# A helical minibinder against a PTS EIIA domain

The starting design is a 68-residue helical minibinder that lays its second and third helices against the target, a PTS EIIA type-2 domain-containing protein from Candidatus Wallbacteria.

Target sequence: MPSIAQLLNPSLVALNVRAAEKNGAISFLCDLISQNNKCDPEPLYTTIMNRESLQSTAVGHGVAIPHARCDVTDFIVAAAVSEKGMDFSSIDKQPVNLVFLIISPKNETSRYLQMLSQIAALLSSEKNRQELISAKTPEEFIEIVKRNERR

Starting binder: NEEAEELAKEIRELKEEFPHISLSLDFFLRVLAEYADEEDEELFELFRELLKKMKEYAKEEAEEAAAQ

Predicted complex (target, then binder):
């Protein structure tokens, strides 16, 4: 199973997202995936937003992890950084500066849960969060992920 | 679902014991809630295995910090 860093590529990392809230941020990331993977972004967006509407994935500390299982053949990870922060209706009422968006094939529940757990573990470290938010290029962002993810 | 509630209780207890991984545990609670109405025993065993790994990692980090 590929690592988080292996699923990311520079086209799937956005360091200067200007969206003010989760709808815009998720829509932007789905558009990046659409361009990179040559797929329709609308089913991705709809499915992720349906999940997000049940309970925000913004778990505090400036982080959100929107996710869904979709009709795709492979796992997809995209990331966004917002210096000003975005309103994700976070439980701690703080803006979100760092978003990891995860899309899984529907028949991969074990791998899906493992991937979600690995991303949450990566983001539990304040050092990791601050390095990722401060990354100057998508390549640097991915290198930080590669150095700090657990396998 | 009774299994989902038992797992949620265990996760909340772990948050008090291992506050340094509270983000992971809070997120895990939200993922678990997505499956609250499921009756798939194999699914909940998967959640238990992941929680066990999270606990082992949290203990290892605490032991490493204490050794310094």
């Amino acid at each position: 199973m590929p690592s988080i860093a292996q699923l990311l590529n520079p086209s799937l990392v956005a360091l200067n997202v200007r969206a003010a809230e989760k709808n815009g941020a998720i829509s932007f990331l789905c558009d990046l995936i659409s361009q990179n993977n040559k797929c329709d972004p609308e089913p991705l967006y709809t499915t992720i937003m349906n999940r997000e509407s049940l309970q925000s994935t913004a778990v505090g500390h400036g982080v959100a992890i929107p996710h869904a299982r979709c009709d795709v053949t492979d796992f997809i990870v995209a990331a966004a950084v917002s210096e000003k922060g975005m309103d994700f209706s976070s439980i701690d009422k703080q803006p979100v500066n760092l978003v990891f968006l995860i899309i899984s094939p529907k028949n991969e529940t074990s791998r899906y849960l493992q991937m979600l757990s690995q991303i949450a573990a990566l983001l539990s470290s304040e050092k990791n969060r601050q390095e990722l938010i401060s990354a100057k290029t998508p390549e640097e962002f991915i290198e930080i992920v590669k150095r700090n993810e657990r396998r | 679902n009774e299994e989902a509630e038992e797992l949620a209780k265990e996760i909340r207890e772990l948050k008090e014991e291992f506050p340094h991984i509270s983000l992971s545990l809070d997120f895990f609670l939200r993922v678990l809630a997505e499956y609250a109405d499921e009756e798939d025993e194999e699914l909940f065993e998967l959640f238990r295995e992941l929680l066990k790994k999270m606990k082992e990692y949290a203990k290892e980090e605490a032991e490493e910090a204490a050794a310094q």

From binder helix 2, L23, F27 and V31 cover a largely hydrophobic target patch that includes V59, I65, L116, A120 and L123, while E34 forms a salt bridge with target R51. From helix 3, L46, F47 and L50 rest on the target helix bearing S110 and L113.

All structures and affinities here are predictions, with no experimental measurement behind them. Each mutant is made from the template, the best binder so far, and compared with it.

## Helix 2 and the neighboring face of helix 3

What does S24H+R30Y, which puts two rings on helix 2, do to the design?

Result: Predicted affinity falls sharply, and the mutant cannot be placed reliably on the target. In the template, S24 hydrogen-bonds to target S124 and the backbone of A120 and A121, while R30 lies along target Q55 and V59. The rings may be too bulky, but their effects cannot be separated.

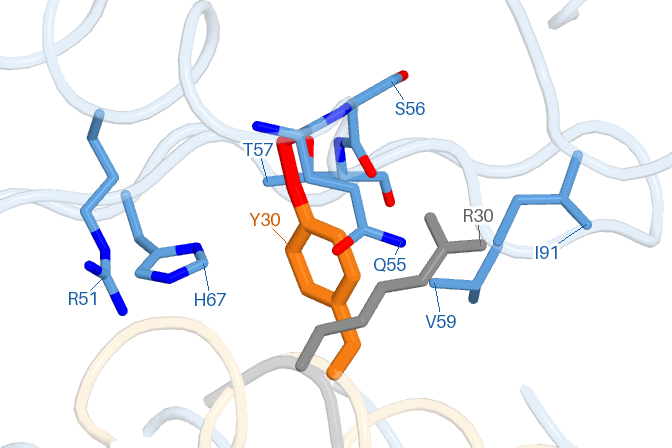
R30Y near target Q55, S56 and V59, with the old side chain gray, the new one orange and target residues blue. Each close-up shows one of several predicted models, with close polar atoms joined by dashes; the description keeps to bonds found in a majority of the models.

How does I21Y+S24N+F27A+E34H fare, changing helix 2 and the loop before it?

Result: It is computed to be strongly unfavorable, again with no trustworthy pose. I21 only grazes the target, but the other mutations enlarge S24, remove the F27 ring from target V59, I65, H67, L116 and A120, and take away the charge that pairs with target R51. Any of these could contribute.

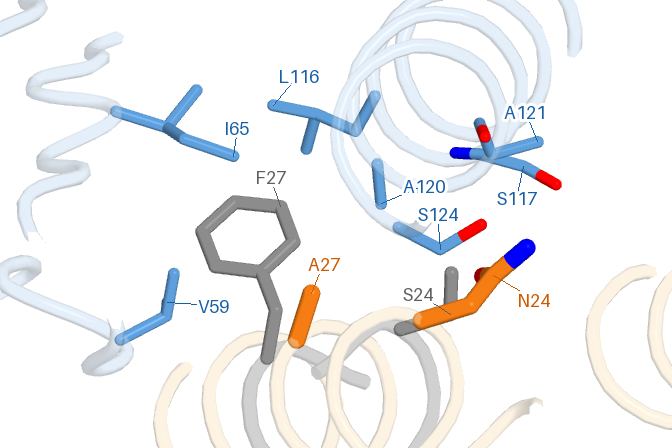
S24N and F27A near target V59, I65, L116, A120 and S124.

What follows from Y57R, far along helix 3?

Result: Predicted affinity rises, and this mutant becomes the template. Tyrosine and arginine both pack against target R150, and the arginine brings a like charge close to it. The contacts do not explain the gain.

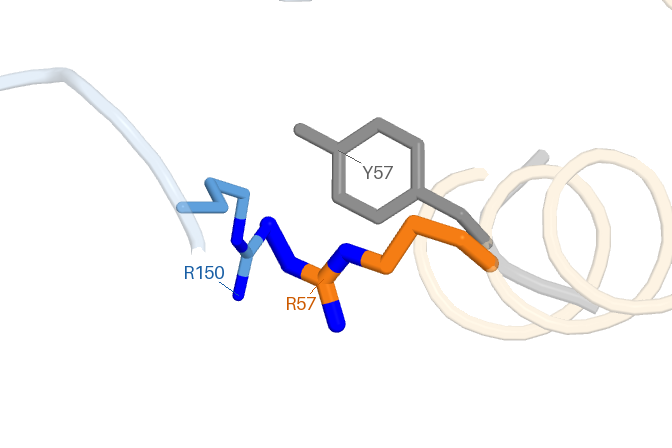
Y57R beside target R150.

What is the effect of L23A, near the start of helix 2?

Result: Predicted affinity falls steeply. Leucine reaches target V59, H61, V63, L123 and S124, whereas alanine reaches only V59. Binder S24 also loses part of its hold, and new contacts from binder D26, F27 and F28 do not compensate. The leucine appears to fill a hollow that a methyl group leaves empty.

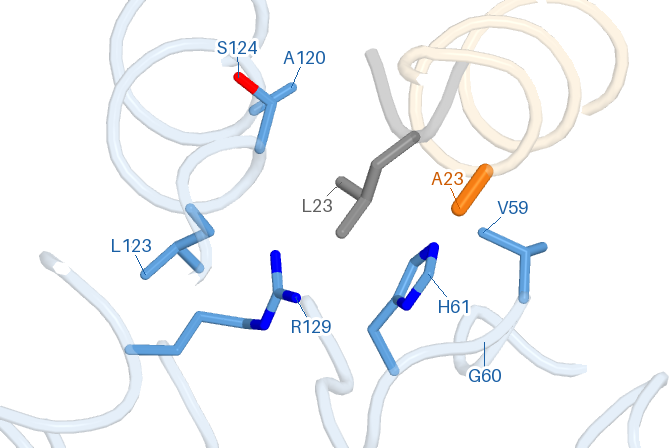
L23A among target V59, H61, L123 and S124.

What about R30K+K53Q, in helices 2 and 3 respectively?

Result: The pair is computed to be favorable and joins the template. K30 keeps the arginine's packing on target Q55 and V59 and its hydrogen bond to the S56 backbone, but lets go of A58 and I91. Position 53 has no lasting contact before or after, and binder L23 gains target A120. A slimmer side chain at 30 may let the helix settle, though neither mutation is tested alone.

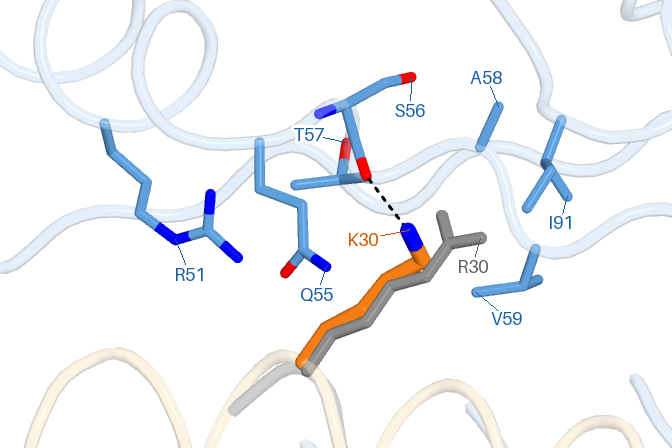
R30K near target Q55, S56, A58, V59 and I91.

How does the design respond to M54H in helix 3?

Result: Predicted affinity falls. Methionine only brushes target S117, while histidine hydrogen-bonds to it and packs on A120 and A121. Binder F28 and Y35 gain contacts too, but L23 loses target A120 and S24 loses its bond to the A121 backbone. The ring may compete with this part of helix 2 for room.

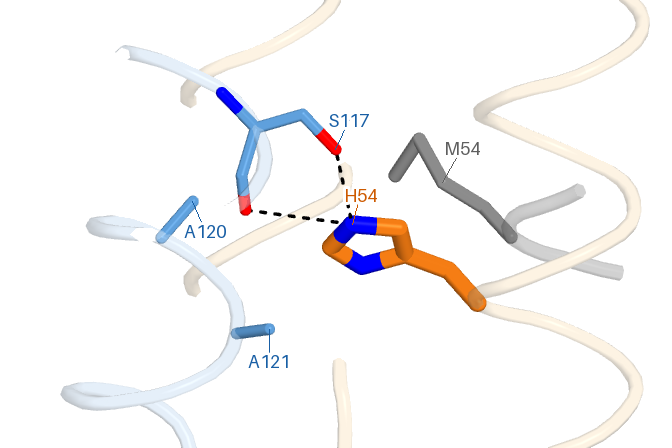
M54H beside target S117, A120 and A121.

## The hydrophobic patch and its surroundings

What happens with L23M+S24D, at adjacent positions in helix 2?

Result: The combination is computed to be highly unfavorable. Methionine keeps the leucine's partners except target A120. Aspartate still hydrogen-bonds to target S124 but loses A120 and A121. A carboxylate is probably ill suited here, since it cannot donate a hydrogen bond to backbone carbonyls, although the methionine may share the cost.

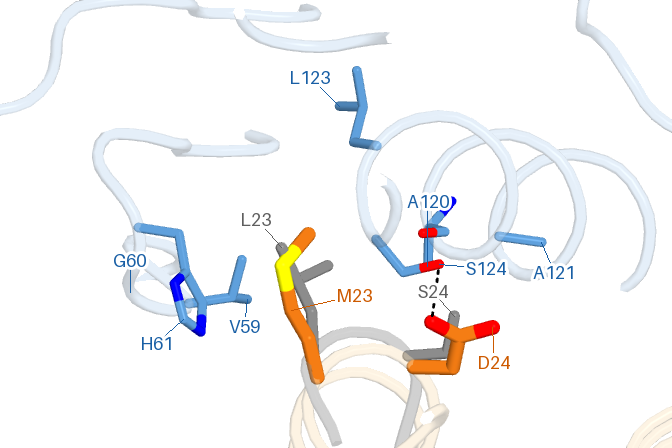
L23M and S24D near target V59, H61, A120, A121 and S124.

Where does L14V+S22A+S24A+E41P, spread across all three helices, leave the design?

Result: Predicted affinity is essentially unchanged, and the template stays. Positions 14 and 41 lie off the interface, and S22A removes only a glancing contact with target H61. A24 gives up the serine's side-chain hydrogen bonds but still packs on target A120 and bonds to S124 through its backbone. Small size may matter more here than the hydroxyl.

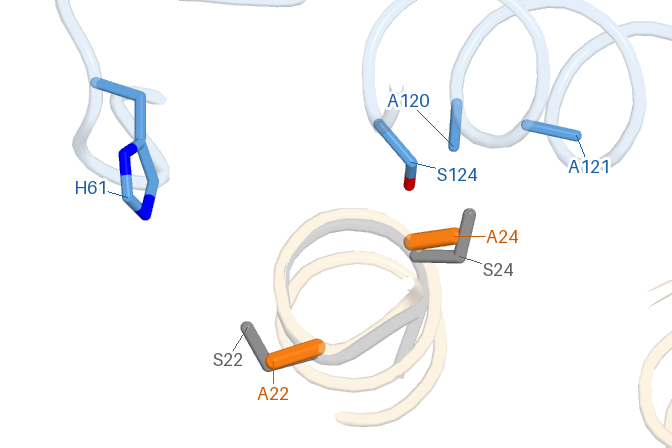
S24A and S22A near target H61, A120, A121 and S124.

And F27I+K30R, in the middle of helix 2?

Result: There is a large fall in predicted affinity. Isoleucine holds target V59, I65 and A120 but misses H67 and L116, and binder L23 and S24 lose contacts too. R30 keeps the lysine's partners and adds a backbone hydrogen bond to target R51. Since earlier templates carry R30, the lost ring is the likelier main cause.

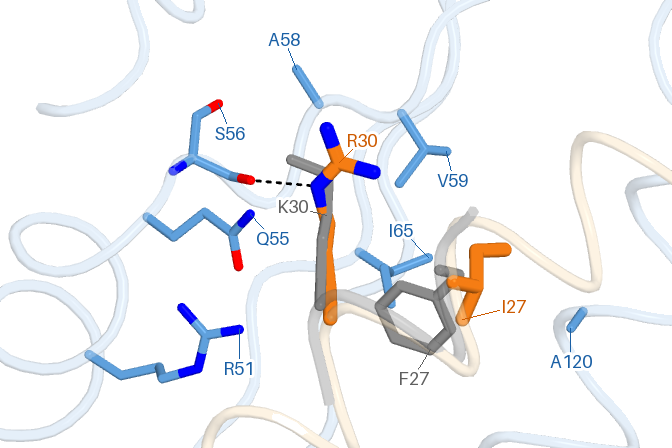
K30R and F27I near target R51, Q55, V59, I65 and A120.

What does E3N do at the start of helix 1?

Result: The mutation is computed to be neutral and is not kept. Neither side chain engages the target, which presumably leaves little to gain or lose.

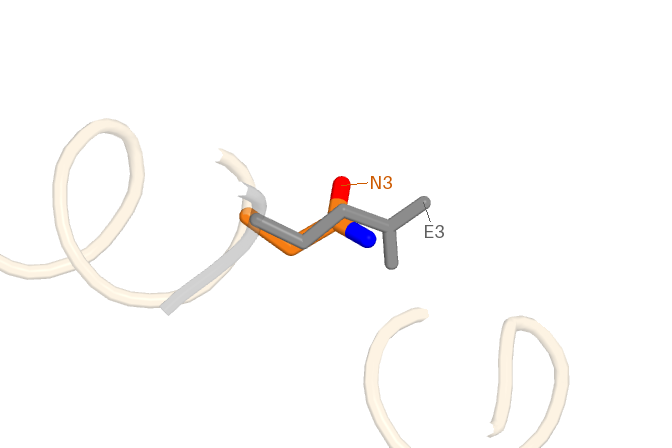
E3N, with no target residue near enough to show.

How does I21F+L23I+F27L+L46N fare, reaching from the loop before helix 2 into helix 3?

Result: Predicted affinity falls a long way. I23 loses target V63, L123 and S124, L27 retains only I65 and L116, and binder S24 comes away from A120 and A121. F21 has no stable contact, while N46 touches target S110 as leucine does. Positions 23 and 27 remain hydrophobic, so their shape probably matters, though no mutation is isolated.

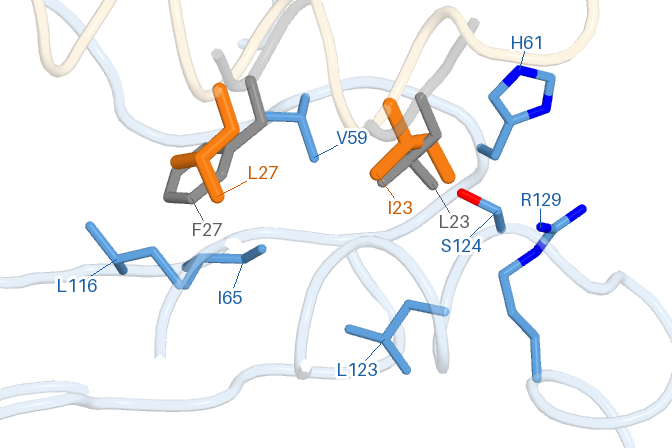
L23I and F27L near target V59, H61, I65, L116 and L123.

## The rim and the supporting scaffold

What comes of L25M+Y35F+E38S+K59R, with two mutations in helix 2, one in the following loop and one in helix 3?

Result: Predicted affinity rises, and all four mutations enter the template. F35 packs on target R69 as tyrosine does, and the other three positions make no persistent target contact. Binder F28 gains target L116 and S117, and K30 gains a backbone hydrogen bond to target R51, while S24 loses some contacts. Helix 2 may sit a little differently, but no single mutation can be credited.

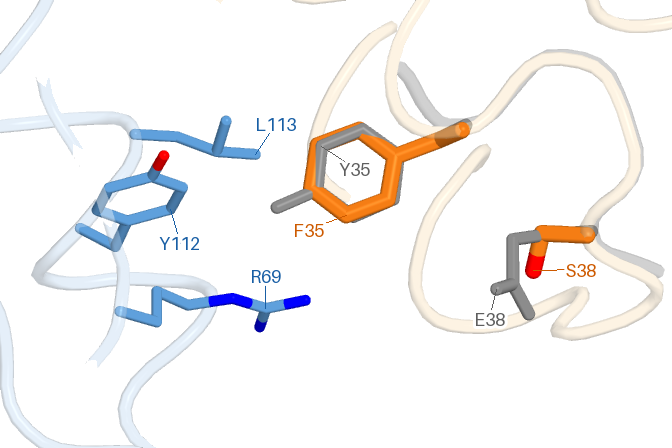
Y35F and E38S, with target R69, Y112 and L113.

What is the effect of L7I in helix 1?

Result: Predicted affinity holds level, so the template is retained. Neither isomer contacts the target, and binder L46 loses its contact with target T109 at no evident cost.

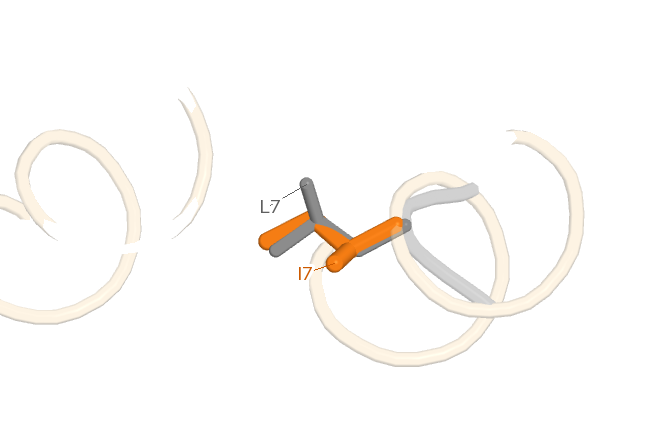
L7I, with no target residue in range.

How about F35L+Q53P+R57M+E61D, at the end of helix 2 and along helix 3?

Result: The set is computed to be very unfavorable, and its placement on the target is uncertain. In the template, F35 rests on target R69, Q53 now hydrogen-bonds to target Q114, and R57 and E61 both meet target R150, the glutamate through a salt bridge. Proline may disrupt helix 3, and the shorter aspartate may not reach its partner, but the cause is unresolved.

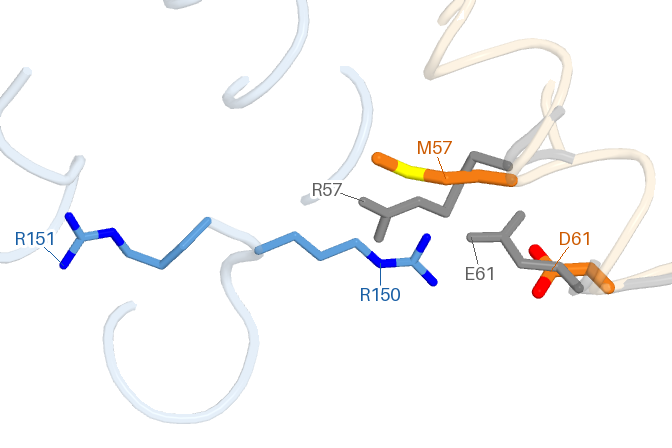
R57M and E61D near target R150 and R151, with the mutant laid onto the template's pose.

## Around target H61, A120 and R150

What does L23N, a polar substitution in helix 2, bring?

Result: Predicted affinity falls heavily. Asparagine hydrogen-bonds to target H61 and the V59 backbone, but abandons V63, A120, L123 and S124. Binder S24 also loses its bond to target S124. As with alanine, the lost hydrophobic packing seems decisive, and the new hydrogen bonds do not repay it.

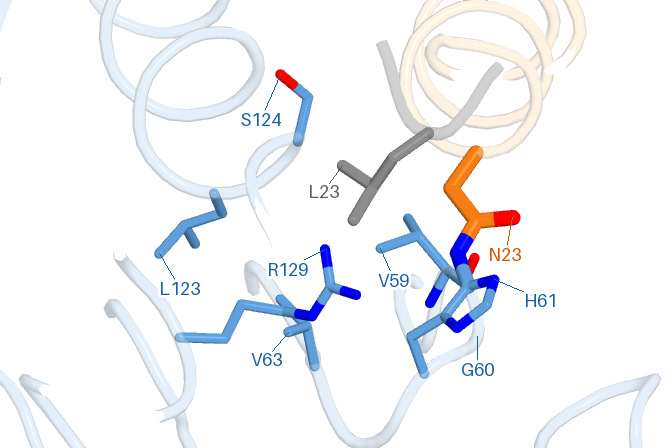
L23N among target V59, H61, V63 and L123.

How does R57I in helix 3 turn out?

Result: It is computed to be unfavorable. Isoleucine still packs on target R150 and removes the like-charge pairing, yet arginine outperforms it, as it does tyrosine. Arginine's length or greater helix propensity may help, but the contacts leave this open.

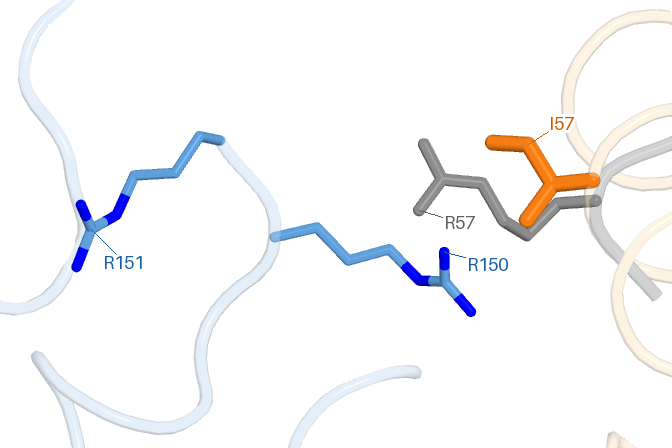
R57I near target R150 and R151.

What happens when S24A+M54H changes helices 2 and 3 together?

Result: Predicted affinity shows no real change, and the template stands. A24 trades the serine's side-chain hydrogen bonds for packing on target A120 and a backbone bond to S124. H54 again bonds to target S117 and touches A121, while binder L23 and F28 lose some packing. The earlier cost of M54H is not apparent, perhaps because of the alanine or because the template has changed.

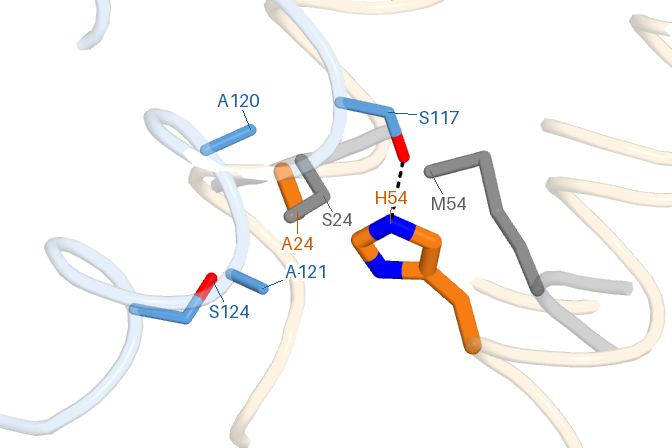
S24A and M54H near target S117, A120, A121 and S124.

What about L23M+E61Q, in helices 2 and 3 respectively?

Result: Predicted affinity falls. Methionine again misses target A120, though it reaches R129. Glutamine gives up both the packing and the salt bridge with target R150. Either loss could be responsible.

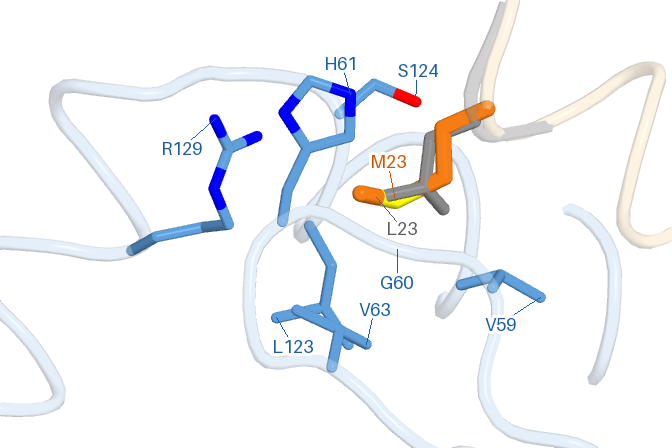
L23M near target V59, H61, V63, L123 and R129.

## The interface as a whole

The best design is the template carrying L25M+R30K+Y35F+E38S+K53Q+Y57R+K59R. Its predicted affinity is far above that of the start, and its interface is modelled with confidence.

Final binder: NEEAEELAKEIRELKEEFPHISLSMDFFLKVLAEFADSEDEELFELFRELLKQMKERAREEAEEAAAQ

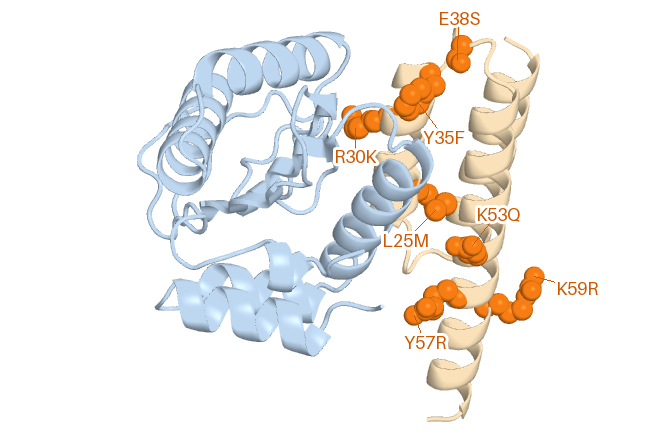
The final complex, with the target pale blue, the binder pale orange and side chains that differ from the start as orange spheres.

The predictions favor a binder that fills the target's hydrophobic patch with well-fitting side chains. Leucine at binder position 23, against target V59, H61, V63 and L123, has the clearest support. Phenylalanine at 27, spanning target V59, I65, H67 and L116, also looks important, though it is only replaced alongside other mutations. Between them, position 24 appears to need a small residue, serine or alanine. Binder F28, V31, L46, F47 and L50 extend the packing along the target helix from T109 to S117.

At the rim, the favored design places K30 by target Q55 and S56, E34 against target R51, F35 on target R69, and R57 and E61 beside target R150. Of these, only the arginine at 57 is tested on its own.

The predictions argue against a short or polar residue at 23, and, less directly, against bulk or negative charge at 24, loss of the ring at 27, proline within helix 3 and loss of the glutamate at 61. Extra hydrogen bonds are not expected to make up for hydrophobic packing given away.